# Mutating a minibinder against a MarR family regulator

A tryptophan, set in a loop beside an aspartate, is the landmark of this site on a MarR family transcriptional regulator from Actinomycetaceae. Nearby lie a largely nonpolar helix face and a polar patch of serine and glutamate side chains.

Target sequence: MGDVRWLSPDEQVAWRAYIRGVAVVLETLNQDMETVNGISLHEYEVLSYLSESADWTLRMSTLADLLVHSRSRLTHTVRRLESQGYVRRIPCEDDRRGVNCVLTDVGYGKLVEAAPSHVEAVRRCLIDKLGSDNMLELGRLCSLVSDG

Starting minibinder, 77 residues: MTKEEIIKEAAKEFIRKLLKFEIEKRFKDPEEYSKFMKIALKFHIDRYAYKHGYKGDFEELAKEFVEEFAKQYKEVQ

A model of the two together, with the target as the first chain:
């Protein structure tokens, strides 16, 4: 019989505050993106990653890994972007079962249009509330988890 | 990469994509293109600098990047 390493009372309070805080920030950012720009936060992230790639193209598998999404969740997001003309899916030349996602010029335009209001939302719902020093420390702490 | 290398290489890469995808031709109004480009340039240099681990002042970097972009773009016109 193994002993559970239960959280201390202080650890449990901090843990719950973290989980709720992250959830509130993400939902707030998603609602703002949809209201102001007509796309979801996940859709914005897809456009953003594609814009950083060579020739605005990434494999669907690579996108899923970058976004930390399941393939089915990513496919839903990409299908919606494709219906709006922001991306195209094309077969990989060297892998008949592989699919590339390609950013269109209209999609790039959408990404650039959405970026200023998104930055303002991030400032309003997170950075201004924490202050710069606390935001930088939070970033450092999050890197310990995500990098490692 | 040094700040100077980041600025020069970022400008080169952005110009290549701008011309390859014929972004300017998508705009009827020069004022709309200008507004788009102001945002697009800032977006590009911030992401490029982050990708290459730049730790300096991003506002100063963006200002210098715009100058370098204008210089290089003029050369290919």
């Amino acid at each position: 019989m193994g002993d559970v390493r239960w959280l201390s009372p202080d650890e449990q309070v901090a843990w719950r505050a973290y989980i709720r805080g992250v959830a509130v920030v993400l939902e707030t950012l998603n609602q703002d993106m949809e209201t102001v720009n007509g796309i979801s936060l996940h859709e914005y992230e897809v456009l953003s990653y594609l814009s950083e790639s060579a020739d605005w193209t990434l494999r669907m598998s690579t996108l899923a890994d970058l976004l930390v999404h399941s393939r089915s969740r990513l496919t839903h997001t990409v299908r919606r972007l494709e219906s709006q003309g922001y991306v195209r899916r094309i077969p990989c030349e060297d892998d008949r079962r592989g699919v590339n996602c390609v950013l269109t010029d209209v999609g790039y335009g959408k990404l650039v249009e959405a970026a200023p209001s998104h930055v303002e939302a991030v400032r309003r719902c997170l950075i201004d509330k924490l202050g710069s020093d606390n935001m930088l420390e939070l970033g450092r702490l999050c890197s310990l988890v995500s990098d490692g | 990469m040094t700040k100077e290398e980041i600025i020069k290489e970022a400008a080169k890469e952005f110009i290549r994509k701008l011309l390859k995808f014929e972004i300017e031709k998508r705009f009827k109004d020069p004022e709309e293109y200008s507004k788009f480009m102001k945002i697009a340039l800032k977006f590009h240099i911030d992401r490029y600098a982050y990708k290459h681990g730049y730790k300096g002042d991003f506002e100063e970097l963006a200002k210098e990047f715009v100058e370098e972009f204008a210089k290089q773009y003029k050369e290919v016109q």

All structures here are predicted, and each outcome comes from comparing computed interfaces, not from measurement.

At the start, the binder's first helix meets target D55 and W56, the following loop reaches target D105, and the second helix lies against the target helix that carries Y108 and V112. Mutations are always in the binder, and each variant is built on the best design so far, the incumbent.

## Variant 1: K17->S + I39->M

K17, in the first helix, hydrogen-bonds to the backbone of target S53, while I39, in the second, rests on target V112 and P116. The variant ranks worse than the start, and its position on the target is uncertain. Serine may be too short for the hydrogen bond, or flexible methionine may fit less neatly than branched isoleucine.

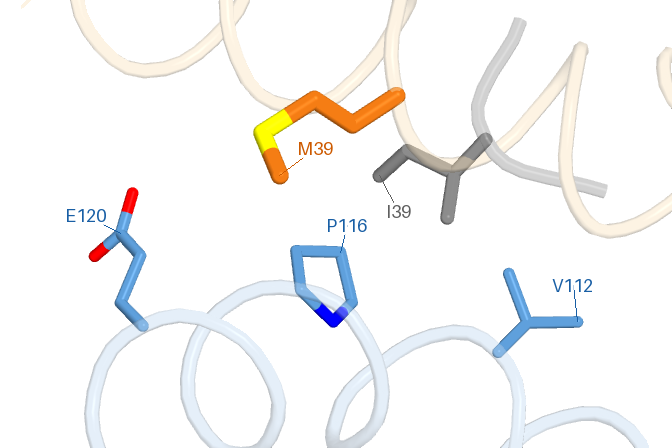
I39->M near target V112, P116 and E120, with the old side chain gray, the new one orange and target residues blue. Dashes in these pictures mark polar contacts in a single prediction; the text goes by what most predictions agree on, which may be fewer bonds.

## Variant 2: F21->S + F43->H

F21, in the first helix, lies against target D55 and W56, and F43, in the second, against target L111 and A115. This pair comes out behind in the prediction, with no reliable placement. Both mutations put polar groups where phenyl rings made contact, so lost hydrophobic packing is a plausible cause.

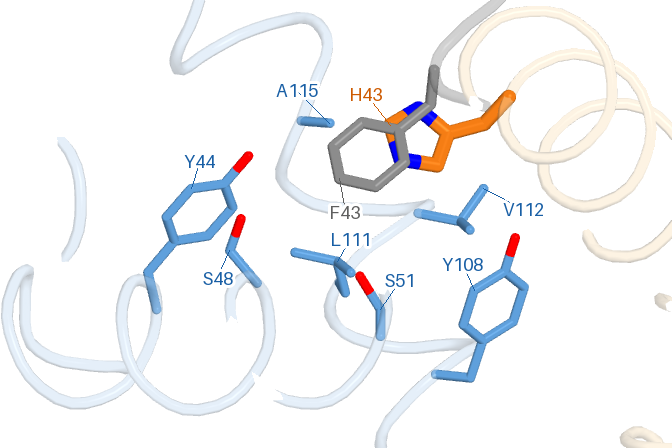
F43->H among target Y108, L111, V112 and A115.

## Variant 3: K20->Y + F21->V

K20, in the first helix, forms a salt bridge with target D55, and its neighbor F21 contacts target D55 and W56. Computed binding goes down. The new contacts cannot be read with confidence, but tyrosine lacks the charge, and valine, though nonpolar, probably lacks the ring's reach.

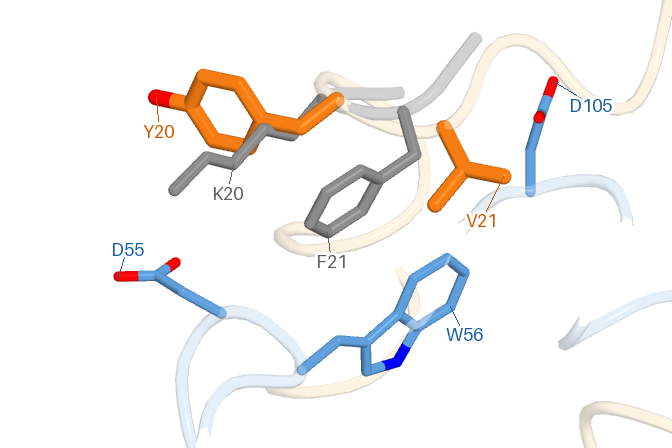
K20->Y + F21->V laid onto the incumbent's pose, beside target D55, W56 and D105.

## Variant 4: F21->Q + R47->E

F21 sits on target D55 and W56. R47, in the second helix, hydrogen-bonds to target S48 and forms a salt bridge with target E52. The result ranks far worse, and no dependable complex emerges. Glutamate could repel target E52, although its effect cannot be separated from the loss of the ring.

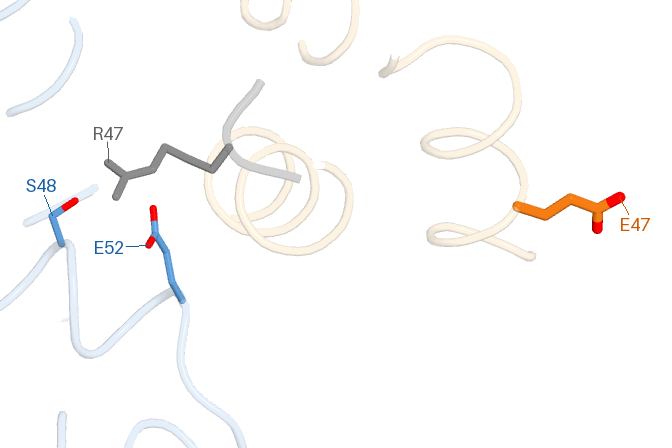
R47->E overlaid on the incumbent's pose, facing target S48 and E52.

## Variant 5: F43->Q + R47->K

F43 covers target L111 and A115, and one turn along, R47 engages target S48 and E52. The prediction puts this variant far behind and leaves its docking unresolved. Lysine keeps the positive charge, so the cost may lie in different hydrogen-bond geometry or in setting a polar amide against the nonpolar patch.

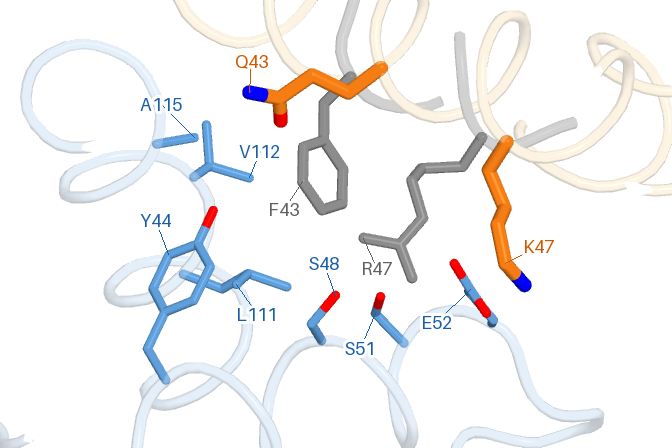
F43->Q + R47->K on the incumbent's pose, with target S48, E52, L111 and A115.

## Variant 6: K20->S + F21->A

K20 pairs with the charge of target D55, while F21 leans on that residue and target W56. Computed binding drops sharply, and the binder finds no well-defined position. Two small side chains probably leave little to hold the target loop.

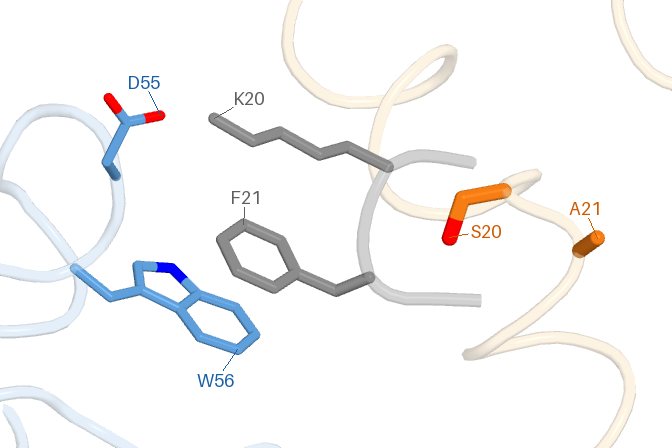
K20->S + F21->A superimposed on the incumbent's pose, next to target D55 and W56.

## Variant 7: F21->S + R26->Q

F21 contacts target D55 and W56, and R26, in the binder's loop, lies against target D105 in a salt bridge. The variant ranks worse, with an arrangement too uncertain to interpret. Losing either the ring or the charge could be responsible.

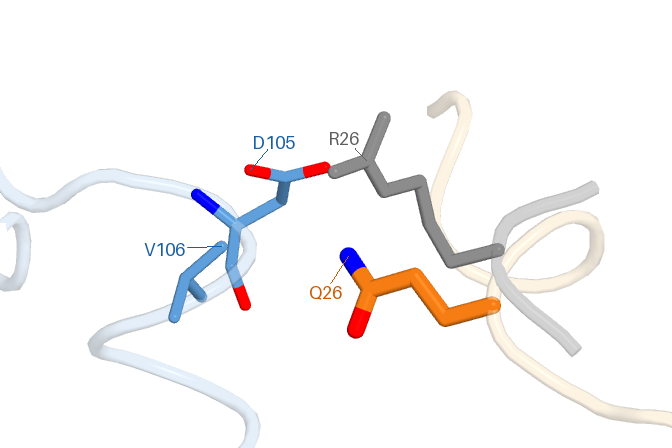
R26->Q laid onto the incumbent's pose, near target D105 and V106.

## Variant 8: F21->Y + F36->T

F21 meets target D55 and W56, while F36, in the second helix, spans target Y108, G109 and V112. This combination comes out far behind in the prediction and has no trustworthy binding mode. A glycine leaves a hollow in a helix surface that a ring can cover and threonine probably cannot. Tyrosine's added hydroxyl may also matter.

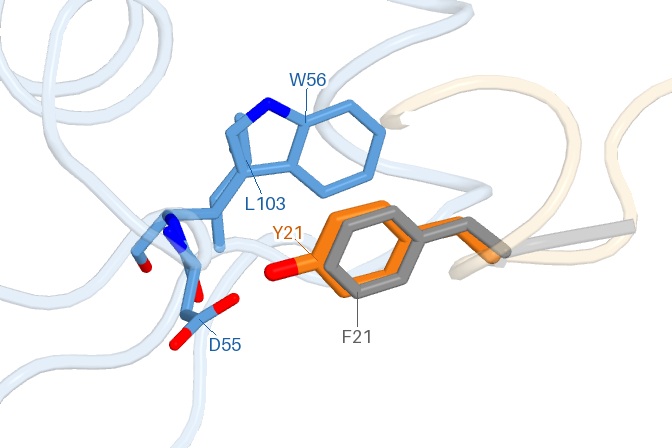
F21->Y overlaid on the incumbent's pose, by target D55, W56 and L103.

## Variant 9: R47->Q + G53->K

R47 hydrogen-bonds to target S48 and pairs with target E52. Binder G53, in a loop, makes no consistent contact with the target. The variant ranks far better and replaces the start as the incumbent, so both mutations carry forward.

Q47 hydrogen-bonds to target S51 and E52 and still lies against the latter, while K53 finds no steady partner. Elsewhere, binder R16 and K20 gain packing against target W56. Binder K17 reaches target Y108 but loses its bond to target S53, and binder R26 stops resting on target D105. A neutral amide can both donate and accept hydrogen bonds, which may suit this polar patch and let the first helix settle differently. Neither mutation is tested alone, so the credit cannot be assigned.

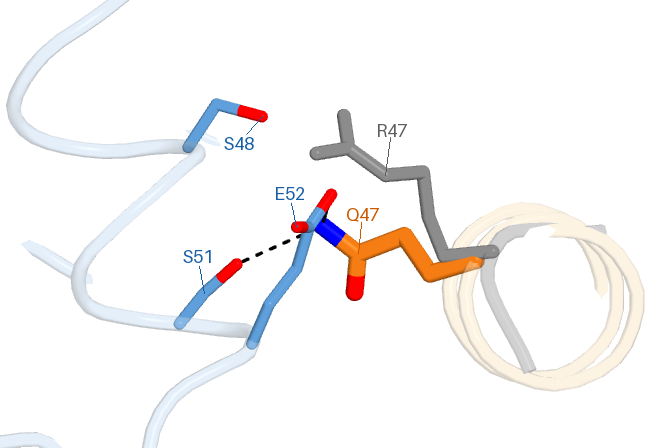
R47->Q with target S48, S51 and E52.

## Variant 10: R16->W + F36->N

In the new incumbent, R16 of the first helix forms a salt bridge with target D55 and lies along target W56. F36 still covers target Y108, G109 and V112. Computed binding falls steeply, and the placement becomes unreliable. Tryptophan cannot replace the charge pair, and asparagine is probably too small and polar for the helix face.

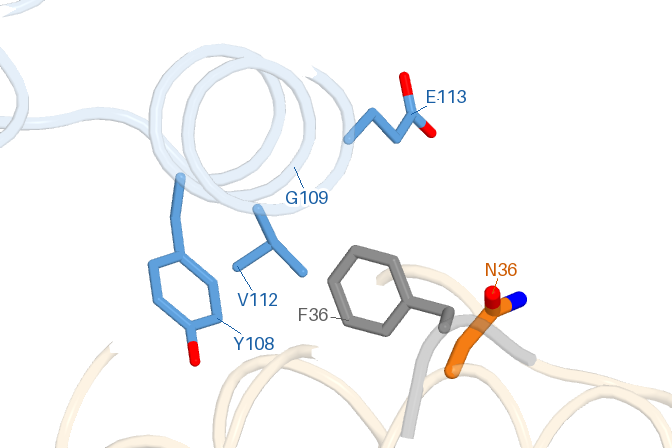
F36->N on the incumbent's pose, against target Y108, G109, V112 and E113.

## Variant 11: F21->L + F36->L

F21 now nestles among target W56, L103, T104, D105 and Y108, with F36 over target Y108, G109 and V112. The double leucine ranks far worse and yields no clear bound arrangement. Since leucine is also nonpolar, at least one of these positions seems to need the size or flatness of a ring.

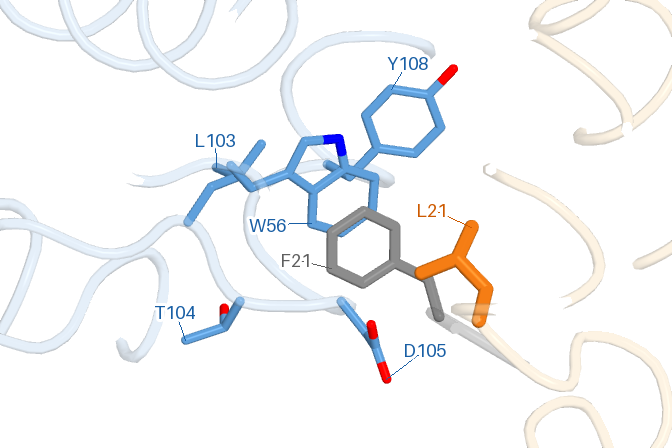
F21->L among target W56, L103, T104, D105 and Y108.

## Variant 12: E13->V + K51->Y

E13, in the first helix, only grazes target W56, and K51, in the second, just brushes target E52. The variant lands far behind in the prediction, its position undetermined. Such light contacts do not explain a loss this large.

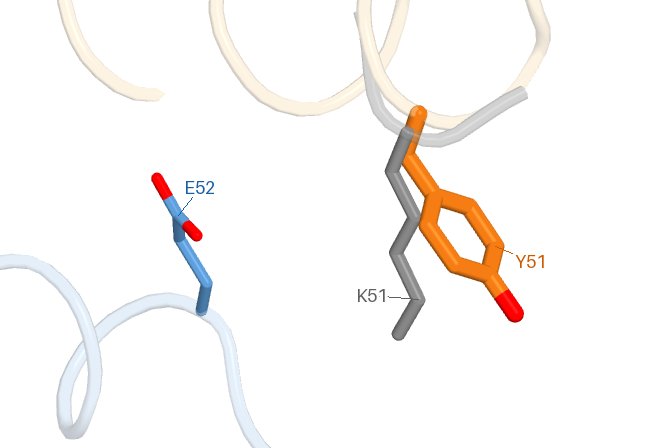
K51->Y beside target E52.

## Variant 13: I23->A + Q47->S

I23, in the binder's loop, rests on target Y108, and Q47 hydrogen-bonds to target S51 and E52. Computed binding goes down by a wide margin. A23 has no lasting contact, and S47 keeps the bond to target E52 but not to S51. Binder F21 trades target L103 for G109, while binder R16 and K17 lose their packing on target W56 and Y108, respectively. The shorter side chains may let the first helix slip.

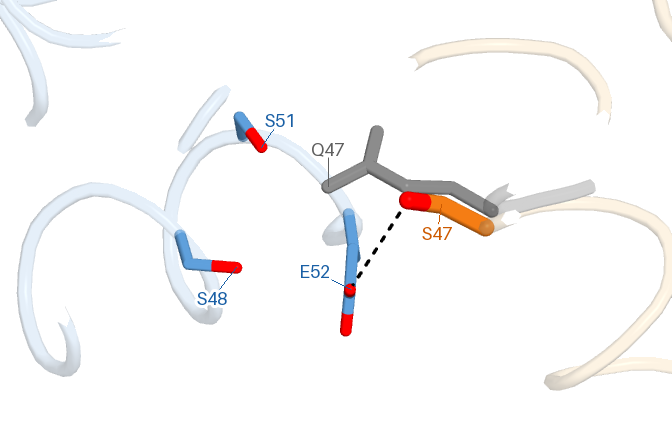
Q47->S facing target S48, S51 and E52.

## Variant 14: L18->M + F43->L

L18, in the first helix, has no regular target partner, and F43 sits on target L111 and A115. This variant comes out ahead in the prediction and becomes the incumbent, with both mutations kept. L43 touches the same target residues, and M18 again makes no steady contact. The patch appears to accept a nonpolar side chain without a ring, but the unchanged contacts do not show which mutation brings the gain.

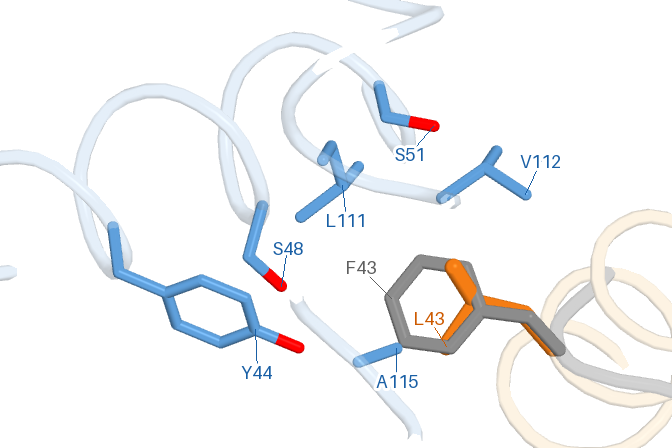
F43->L near target Y44, L111, V112 and A115.

## Variant 15: F21->R + I39->Y

F21 contacts target W56, L103, T104, D105 and Y108, and I39 covers target V112 and P116. Against the incumbent, the pair ranks far worse. R21 keeps only target W56 as a packing partner and adds a salt bridge to target D105, while Y39 retains only target P116. Binder M18 and A40 reach target Y108, but binder R16 and K20 come off target W56, and the bridge from R16 to target D55 breaks. The new charge pair apparently cannot repay these losses.

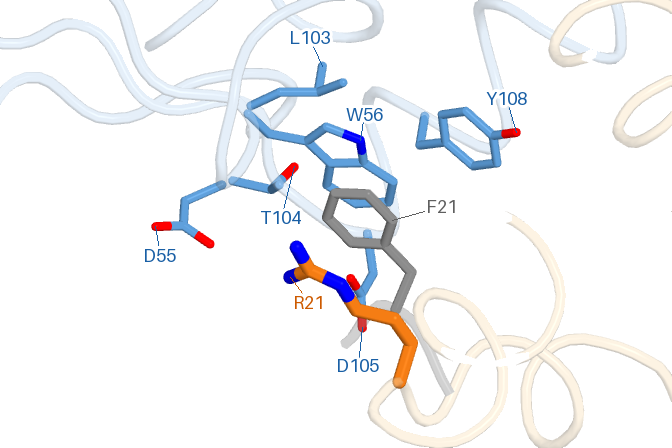
R21's mutation, F21->R, amid target D55, W56, L103, T104, D105 and Y108.

## Variant 16: R26->I + F36->H

R26 now forms its salt bridge with target E113, and F36 lies across target Y108, G109 and V112. Computed binding goes far down, leaving no credible docked structure. Isoleucine removes the charge pair and histidine offers a smaller, more polar ring, either of which could account for the drop.

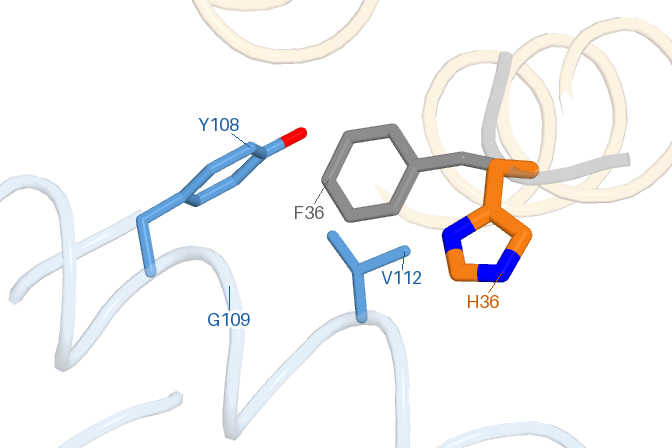
F36->H over target Y108, G109 and V112.

## The resulting design: L18->M + F43->L + R47->Q + G53->K

Variant 14 is the overall best. It ranks far better than the start, and its interface is predicted with confidence.

Final sequence: MTKEEIIKEAAKEFIRKMLKFEIEKRFKDPEEYSKFMKIALKLHIDQYAYKHKYKGDFEELAKEFVEEFAKQYKEVQ

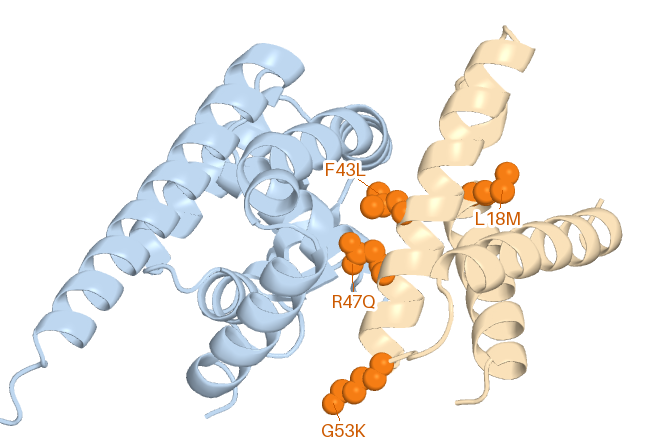
The final complex, with the target pale blue, the binder pale orange and the side chains that differ from the start as orange spheres.

## What the predictions favor

The favored binder has a nonpolar center built on two phenylalanines: F21 between target W56 and Y108, and F36 over target G109 and V112. Every variant that replaces either ranks worse, though always with a second mutation present. Binder I23, I39, A40 and L43 extend this packing along the target helix from Y108 to P116. Binder position 43 accommodates leucine or phenylalanine, while variants with histidine or glutamine there fall behind.

Around that center, the predictions favor long polar side chains. Binder R16, K17 and K20 lie against target W56, with R16 also pairing with target D55 and K17 bonding to the backbone of target S51. Binder R26 pairs with target E113. At binder position 47, the best design has a neutral glutamine, which in the final model hydrogen-bonds to target S48 and rests on target E52.

The predictions argue against shrinking the two central rings or making them polar, stripping the basic side chains around them, and giving up broad packing for a salt bridge.